The target is a DUF1828 domain-containing protein from Aeromonadaceae.

Target sequence: MLNRQCDYVLTGESPVHAHIVVNPTGWLEVEIAERGQCFVAELDKVFFRRGEQGMQLVCECAARQVSLSLESQDAFELYRMIDDARQELECLMCDL

Starting nanobody, numbered sequentially along its chain: EVQLVESGGGLVQAGGSLRLSCVASGIIIRTNTMAWYRQPPGNERDWVATIEGGRTHYADSVKGRFTVSRDNAKNTLYLQMNSLEPEDTATYYCWDFRSDIWGQGTLVTVSS

Structure prediction before any mutation:
């Protein structure tokens, strides 16, 4: 199983860059260099919603939600990567 | 062409329940990411709940009171609203992630 990586310019007041790794063992890894932020989230605890300034990936981390605002094309690409990783993991678990 | 049509809104007393429906056409909702939003009078549209595959997510303000679900045979998304409060008064909208399409909305008014 191979990690998938992508880089997006987050939408909002100031454009910032997110480096995102979709880890097929069930994790989303996010680094936002301009904010000095790094965090991980379970793939089962992330979802998409429509925000005021475009699509949002919402990550439920610890006791808080972290939202990343993305252009629609980036959100659709990331959704597909996350959904593919979830399906691969589900298939592996079923075979066990 | 994607269409979403909400229904089931109305006037209800505080503490009551309502079930909203969103009938979809032009998409199959079974595996799709869909959500409910609401717009209180004079305010911005707020996220309420999302359904994505078998996963559900809720805004803190409705957690434990509202339940999102879908009936794949009827291609219909539901929002069960229990223990309604006057603060829940809003126009409720259904939204589809892939098409980025909204329904027309259905008004819910909760009286004290």
């Amino acid at each position: 199983m191979l990690n998938r990586q992508c880089d997006y310019v987050l939408t909002g007041e100031s454009p910032v860059h997110a480096h995102i790794v979709v880890n097929p063992t069930g994790w989303l890894e996010v680094e936002i260099a301009e904010r000095g932020q790094c965090f991980v989230a379970e793939l089962d605890k992330v979802f998409f919603r429509r925000g005021e300034q475009g699509m949002q990936l919402v990550c439920e981390c610890a006791a808080r939600q972290v939202s990343l605002s993305l252009e629609s094309q980036d959100a659709f690409e990331l959704y597909r990567m996350i959904d593919d990783a979830r399906q691969e993991l589900e298939c592996l678990m079923c075979d066990l | 062409e994607v269409q979403l049509v909400e229904s089931g809104g109305g006037l209800v007393q505080a503490g009551g329940s309502l079930r909203l429906s969103c009938v979809a056409s032009g998409i199959i909702i079974r595996t799709n990411t869909m959500a409910w939003y609401r717009q209180p009078p004079g305010n911005e549209r707020d996220w309420v709940a999302t359904i994505e595959g078998g996963r559900t997510h809720y805004a803190d303000s409705v957690k434990g009171r509202f339940t999102v679900s879908r009936d794949n045979a009827k291609n219909t998304l539901y929002l069960q609203m229990n223990s309604l409060e006057p603060e829940d008064t809003a126009t409720y909208y259904c939204w589809d992630f892939r098409s980025d399409i909204w329904g027309q909305g259905t008004l819910v008014t909760v009286s004290s």

Every structure and binding effect here is a computed prediction, not an experimental finding.

So if I introduce D100N, does predicted binding go down? Yes, it drops sharply. The binder's Asp100, in CDR3, lies against target Arg50 and Met55 and forms a salt bridge with the arginine. With asparagine, no reliable complex emerges. The two side chains are similar in shape, so the lost charge is the likely cause.

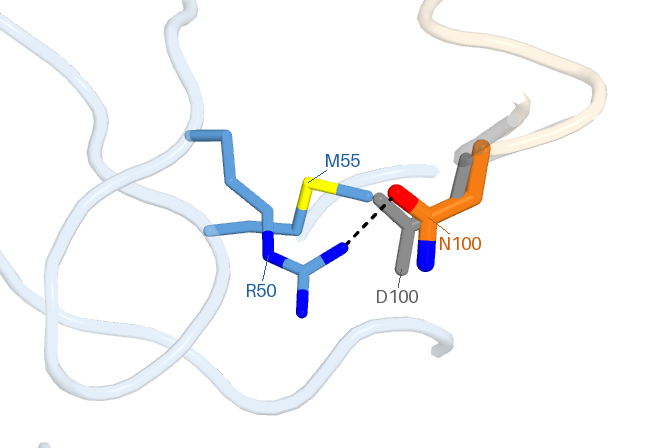
D100N beside target Arg50 and Met55, with the old side chain gray, the new one orange and target residues blue. Throughout, dashed lines are the polar contacts of just the one model drawn; only those that persist from model to model count as bonds in the text.

Would T33I, E52Y and H57V together tighten or loosen the modelled grip? Loosen it greatly. In the binder, Thr33 of CDR1 grazes target Phe48 and Tyr79, while in CDR2 Glu52 pairs with target Arg86 and His57 rests on target Phe47. The variant has no dependable pose, and the blame cannot be divided.

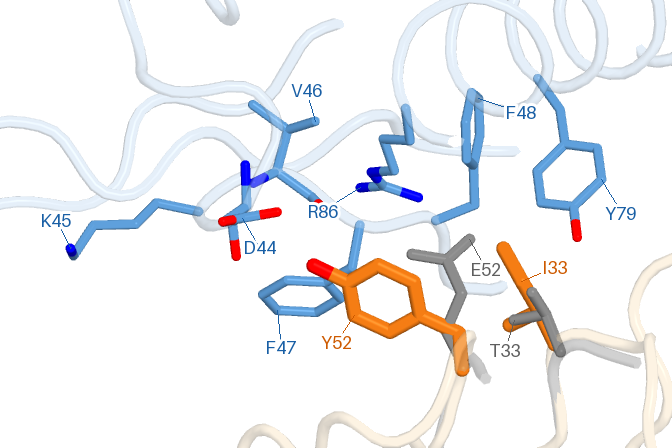
E52Y and T33I, laid onto the parent's pose, near target Phe48, Tyr79 and Arg86.

How does H57M change predicted affinity? It lowers it steeply, leaving no convincing placement on the target. A flexible methionine may be a poor substitute for a flat ring against target Phe47.

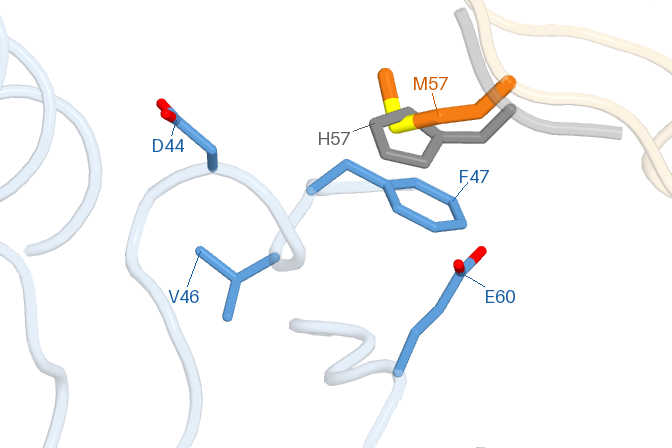
H57M near target Phe47 and Glu60.

Is it true that H57F would leave binding unaffected? No, it is predicted to rise. Phenylalanine keeps the contact with target Phe47 and also reaches Lys45 and Glu60, suggesting that a slightly larger, nonpolar ring fits this strand surface better. The binder's Glu52 gains packing on target Phe47 and a hydrogen bond to the Phe48 backbone. H57F joins the parent sequence.

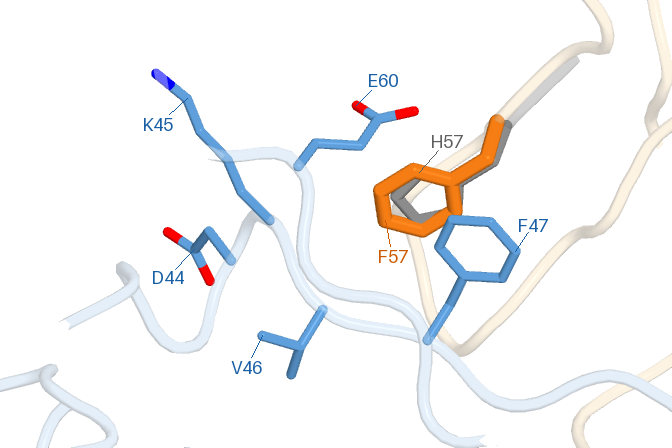
H57F near target Lys45, Phe47 and Glu60.

Do T50V, R55K and F97L together leave predicted binding unchanged? No, it goes down. In CDR2, valine touches target Phe47 as threonine did, but lysine loses arginine's salt bridge to target Asp44. In CDR3, Phe97 nestles among target Phe48, Met55, Ala75, Phe76 and Tyr79, whereas leucine reaches only Phe48 and Tyr79. Either loss could contribute.

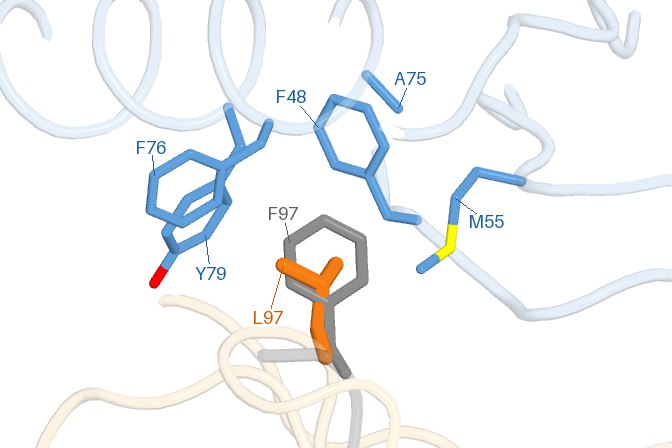
F97L among target Phe48, Met55, Ala75, Phe76 and Tyr79.

So if I introduce F57L, does computed binding go down? Yes, dramatically. The ring's contacts with target Lys45, Phe47 and Glu60 give way to an uncertain pose. Leucine, like methionine, is hydrophobic, so greasiness alone seems insufficient here.

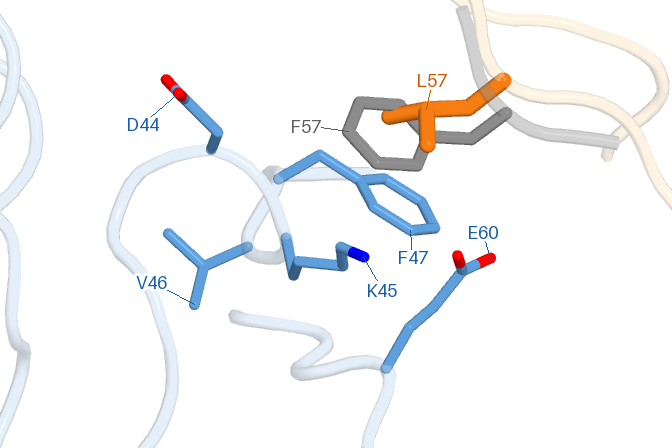
F57L near target Lys45, Phe47 and Glu60.

Would T31A, E52V and F57I tighten or loosen the predicted grip? Loosen it severely, with no trustworthy complex to inspect. In the parent, the backbone of Thr31, in CDR1, hydrogen bonds to target Tyr79. The other edits remove the charge that pairs with target Arg86 and the ring on target Phe47, both plausible costs.

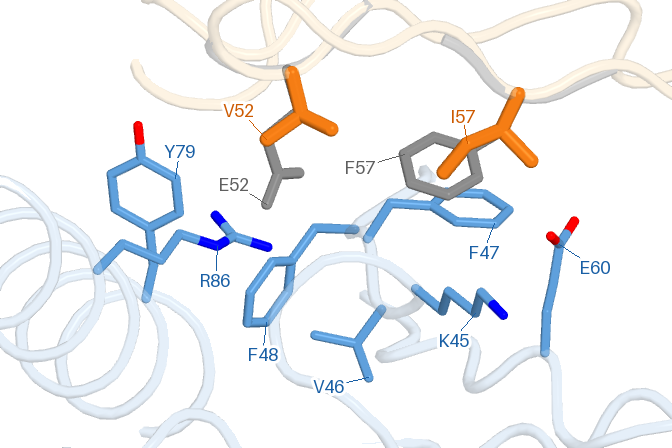
F57I and E52V, laid onto the parent's pose, near target Phe47, Phe48 and Arg86.

How does R55Y change affinity? It probably lowers it. Tyrosine still lies against target Asp44 and Arg86 and removes the like-charge pairing with the latter, but cannot form a salt bridge with Asp44. That bridge may be worth more than the repulsion costs. The binder's Phe57 also shifts from target Glu60 toward Asp44 and Val46.

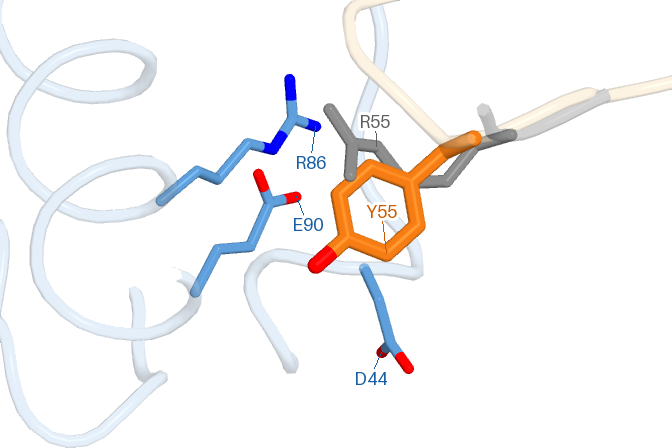
R55Y near target Asp44, Arg86 and Glu90.

Is it true that T50E would leave binding unaffected? No, it is expected to drop. Glutamate still touches target Phe47, but the binder's Glu52 loses its contacts with target Phe47 and the Phe48 backbone, and binder Phe57 leaves target Glu60. A longer, charged side chain on this aromatic patch may unsettle its neighbours.

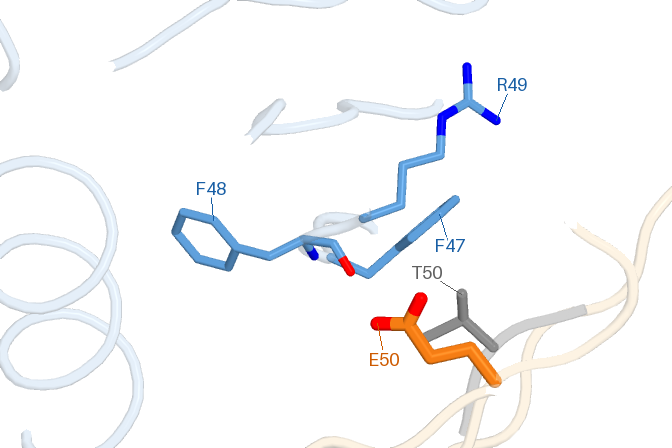
T50E near target Phe47, Phe48 and Arg49.

Do T33W, R55W and F57T leave modelled binding unchanged? No, it goes far down, and no credible pose is found. The variant adds bulk beside target Phe48 and Tyr79, removes the charge facing Asp44 and takes the ring off Phe47. Their separate effects are unknown.

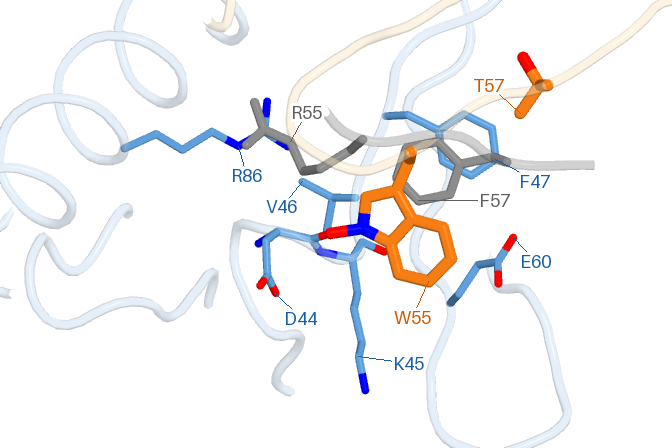
R55W and F57T near target Asp44, Phe47 and Arg86.

So if I introduce R98F, does predicted binding go down? No, it goes up. Arg98, in the binder's CDR3, only brushes Phe76 and Tyr79 on the target's helix, while phenylalanine settles against both. These aromatic residues seem to prefer another ring to a charged chain. R98F is carried forward.

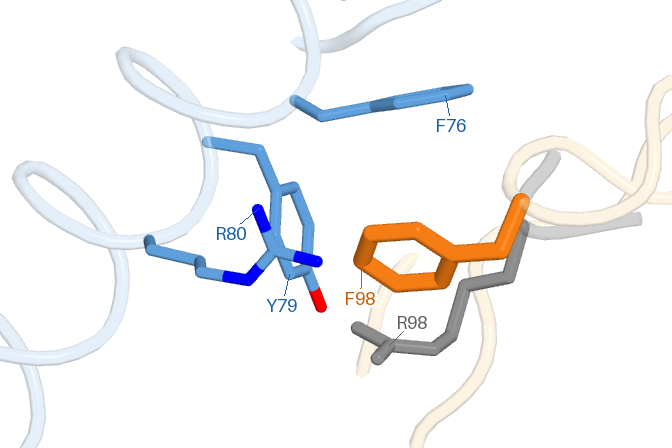
R98F near target Phe76, Tyr79 and Arg80.

Would T33L tighten or loosen the computed grip? Loosen it. Leucine makes fuller contact with target Phe48 and Tyr79 than threonine did. However, binder Thr31 loses its backbone hydrogen bond to Tyr79, and binder Glu52 loses its hold on target Phe47 and the Phe48 backbone. The added packing apparently fails to repay those losses.

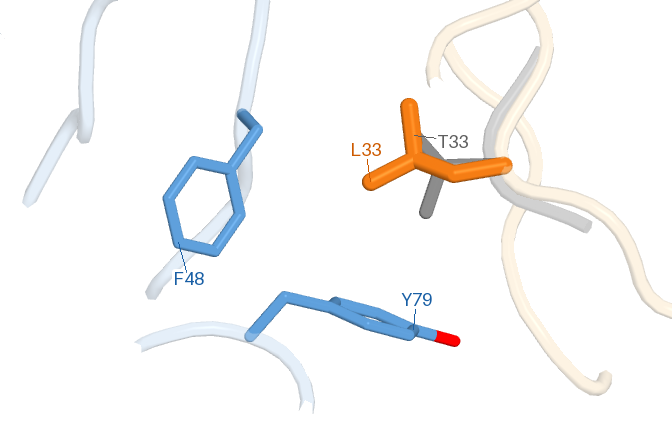
T33L beside target Phe48 and Tyr79.

How do T31G, E52D and S99T change affinity? They probably raise it. The shorter Asp52 keeps the salt bridge to target Arg86 and gains a hydrogen bond to Tyr79, while giving up Phe47 and the Phe48 backbone. Gly31 lacks the old backbone bond and only skims target Tyr79. Neither serine nor threonine at CDR3 position 99 has a lasting target contact. No edit can be credited alone, and all three enter the parent sequence.

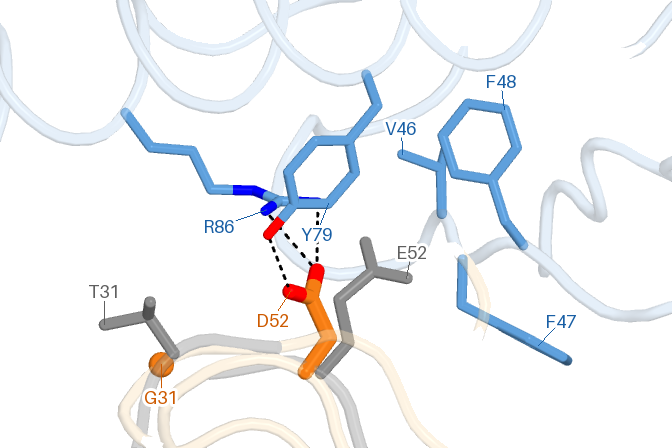
E52D and T31G near target Phe48, Tyr79 and Arg86.

Is it true that T33L, on this new parent, would leave binding unaffected? Yes, predicted binding is essentially unaffected. Leucine again presses on target Phe48 and Tyr79. The contacts it displaced before are already absent, which may explain why it now costs little. With no clear gain, Thr33 stays.

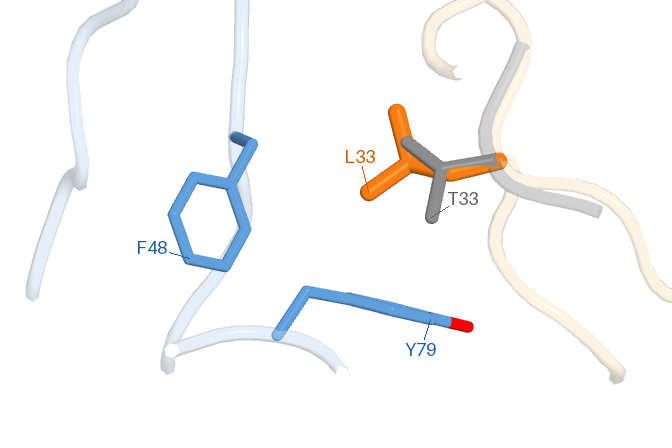
T33L with target Phe48 and Tyr79.

Do G31V, T33Y and D52Y leave predicted binding unchanged? No, it falls a long way. Val31 has no steady contact, while Tyr33 touches target Phe48 and Tyr79 and hydrogen bonds to the Phe48 backbone. Tyr52 packs broadly but trades the salt bridge with target Arg86 for a hydrogen bond, and binder Phe97 loses target Ala75. Lost charge or crowding may outweigh the new contacts.

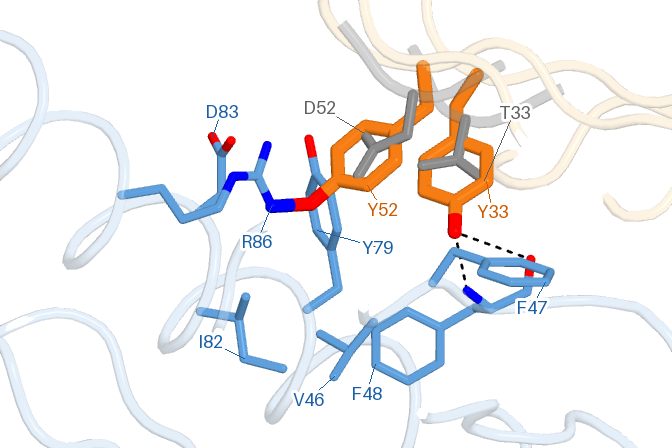
D52Y and T33Y near target Phe47, Phe48, Tyr79 and Arg86.

So if I introduce T50I, F97I and F98Y, does modelled binding go down? Yes, steeply. Ile50 adds target Arg49 to its Phe47 contact, and Tyr98 keeps target Phe76 and Tyr79, but Ile97 no longer reaches Ala75 or Phe76. Binder Thr33 gains hydrogen bonds to target Tyr79 as binder Asp52 loses contact with it, and binder Asp100 leaves target Met55. An underfilled pocket at 97 is a plausible, unisolated cause.

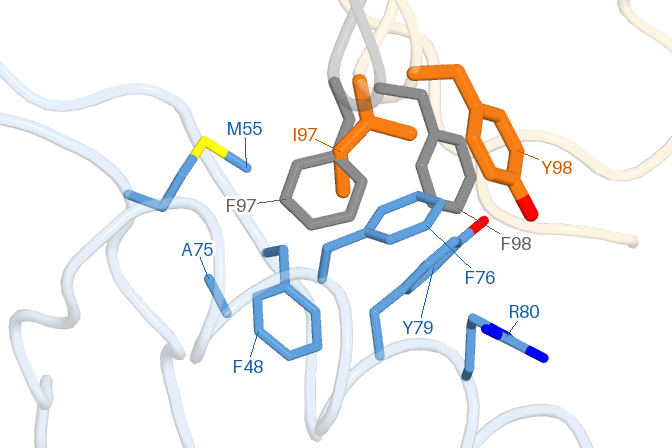
F97I and F98Y near target Phe48, Met55, Ala75, Phe76 and Tyr79.

Would R55K tighten or loosen the predicted grip? Loosen it. Lysine still touches target Asp44 but loses the salt bridge and the packing on Arg86, and binder Asp52 stops packing on target Tyr79. Positive charge alone seems insufficient, so arginine's reach and broad tip probably matter.

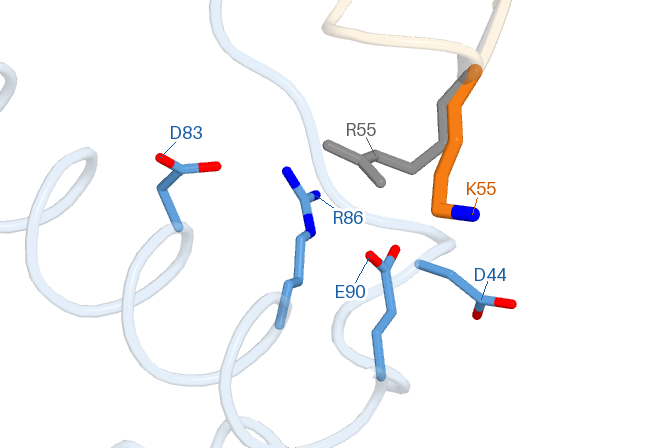
R55K near target Asp44 and Arg86.

How do T33A, D52Y and F57W change computed affinity? They lower it greatly, and the pose becomes unreliable. The variant trims a light contact with target Phe48 and Tyr79, removes the acid facing Arg86 and enlarges the ring on Lys45 and Phe47. Tryptophan may be too big, but it is not tested alone.

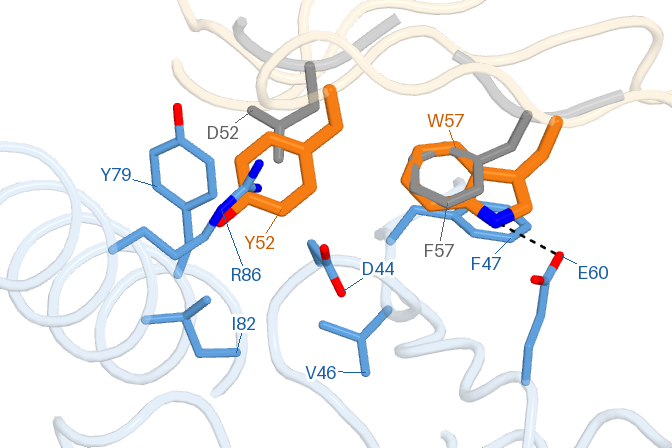
F57W and D52Y near target Phe47, Tyr79 and Arg86.

The best design overall carries T31G, E52D, H57F, R98F and S99T. It has a confidently modelled interface and is predicted to bind far better than the start.

Final sequence: EVQLVESGGGLVQAGGSLRLSCVASGIIIRGNTMAWYRQPPGNERDWVATIDGGRTFYADSVKGRFTVSRDNAKNTLYLQMNSLEPEDTATYYCWDFFTDIWGQGTLVTVSS

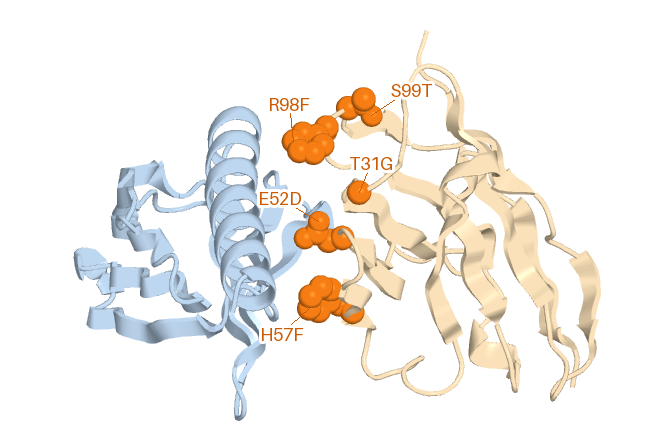
The final complex, with the target pale blue, the binder pale orange and side chains that differ from the start as orange spheres.

What does this target want from a binder? The predictions favor phenylalanine at binder position 57, against target Lys45 and Phe47, and at 98, against target Phe76 and Tyr79. They also favor keeping Phe97 in the pocket between the target's strands and helix, though it is only changed alongside other edits.

Around these rings, the preferred binder charges are Asp100 facing target Arg50, Arg55 facing target Asp44, and an acid at 52 facing target Arg86, with the evidence for 52 coming from combined edits. The binder's Tyr37, Trp47, Trp95 and Trp102 cover target Phe47, Arg49, Arg50 and Met55 but are never varied.

The predictions argue against methionine or leucine at binder position 57, neutralizing 100, lysine or tyrosine at 55, and glutamate at 50. Extra bulk at 33 brings no predicted benefit, since added packing can come at the expense of neighbouring contacts.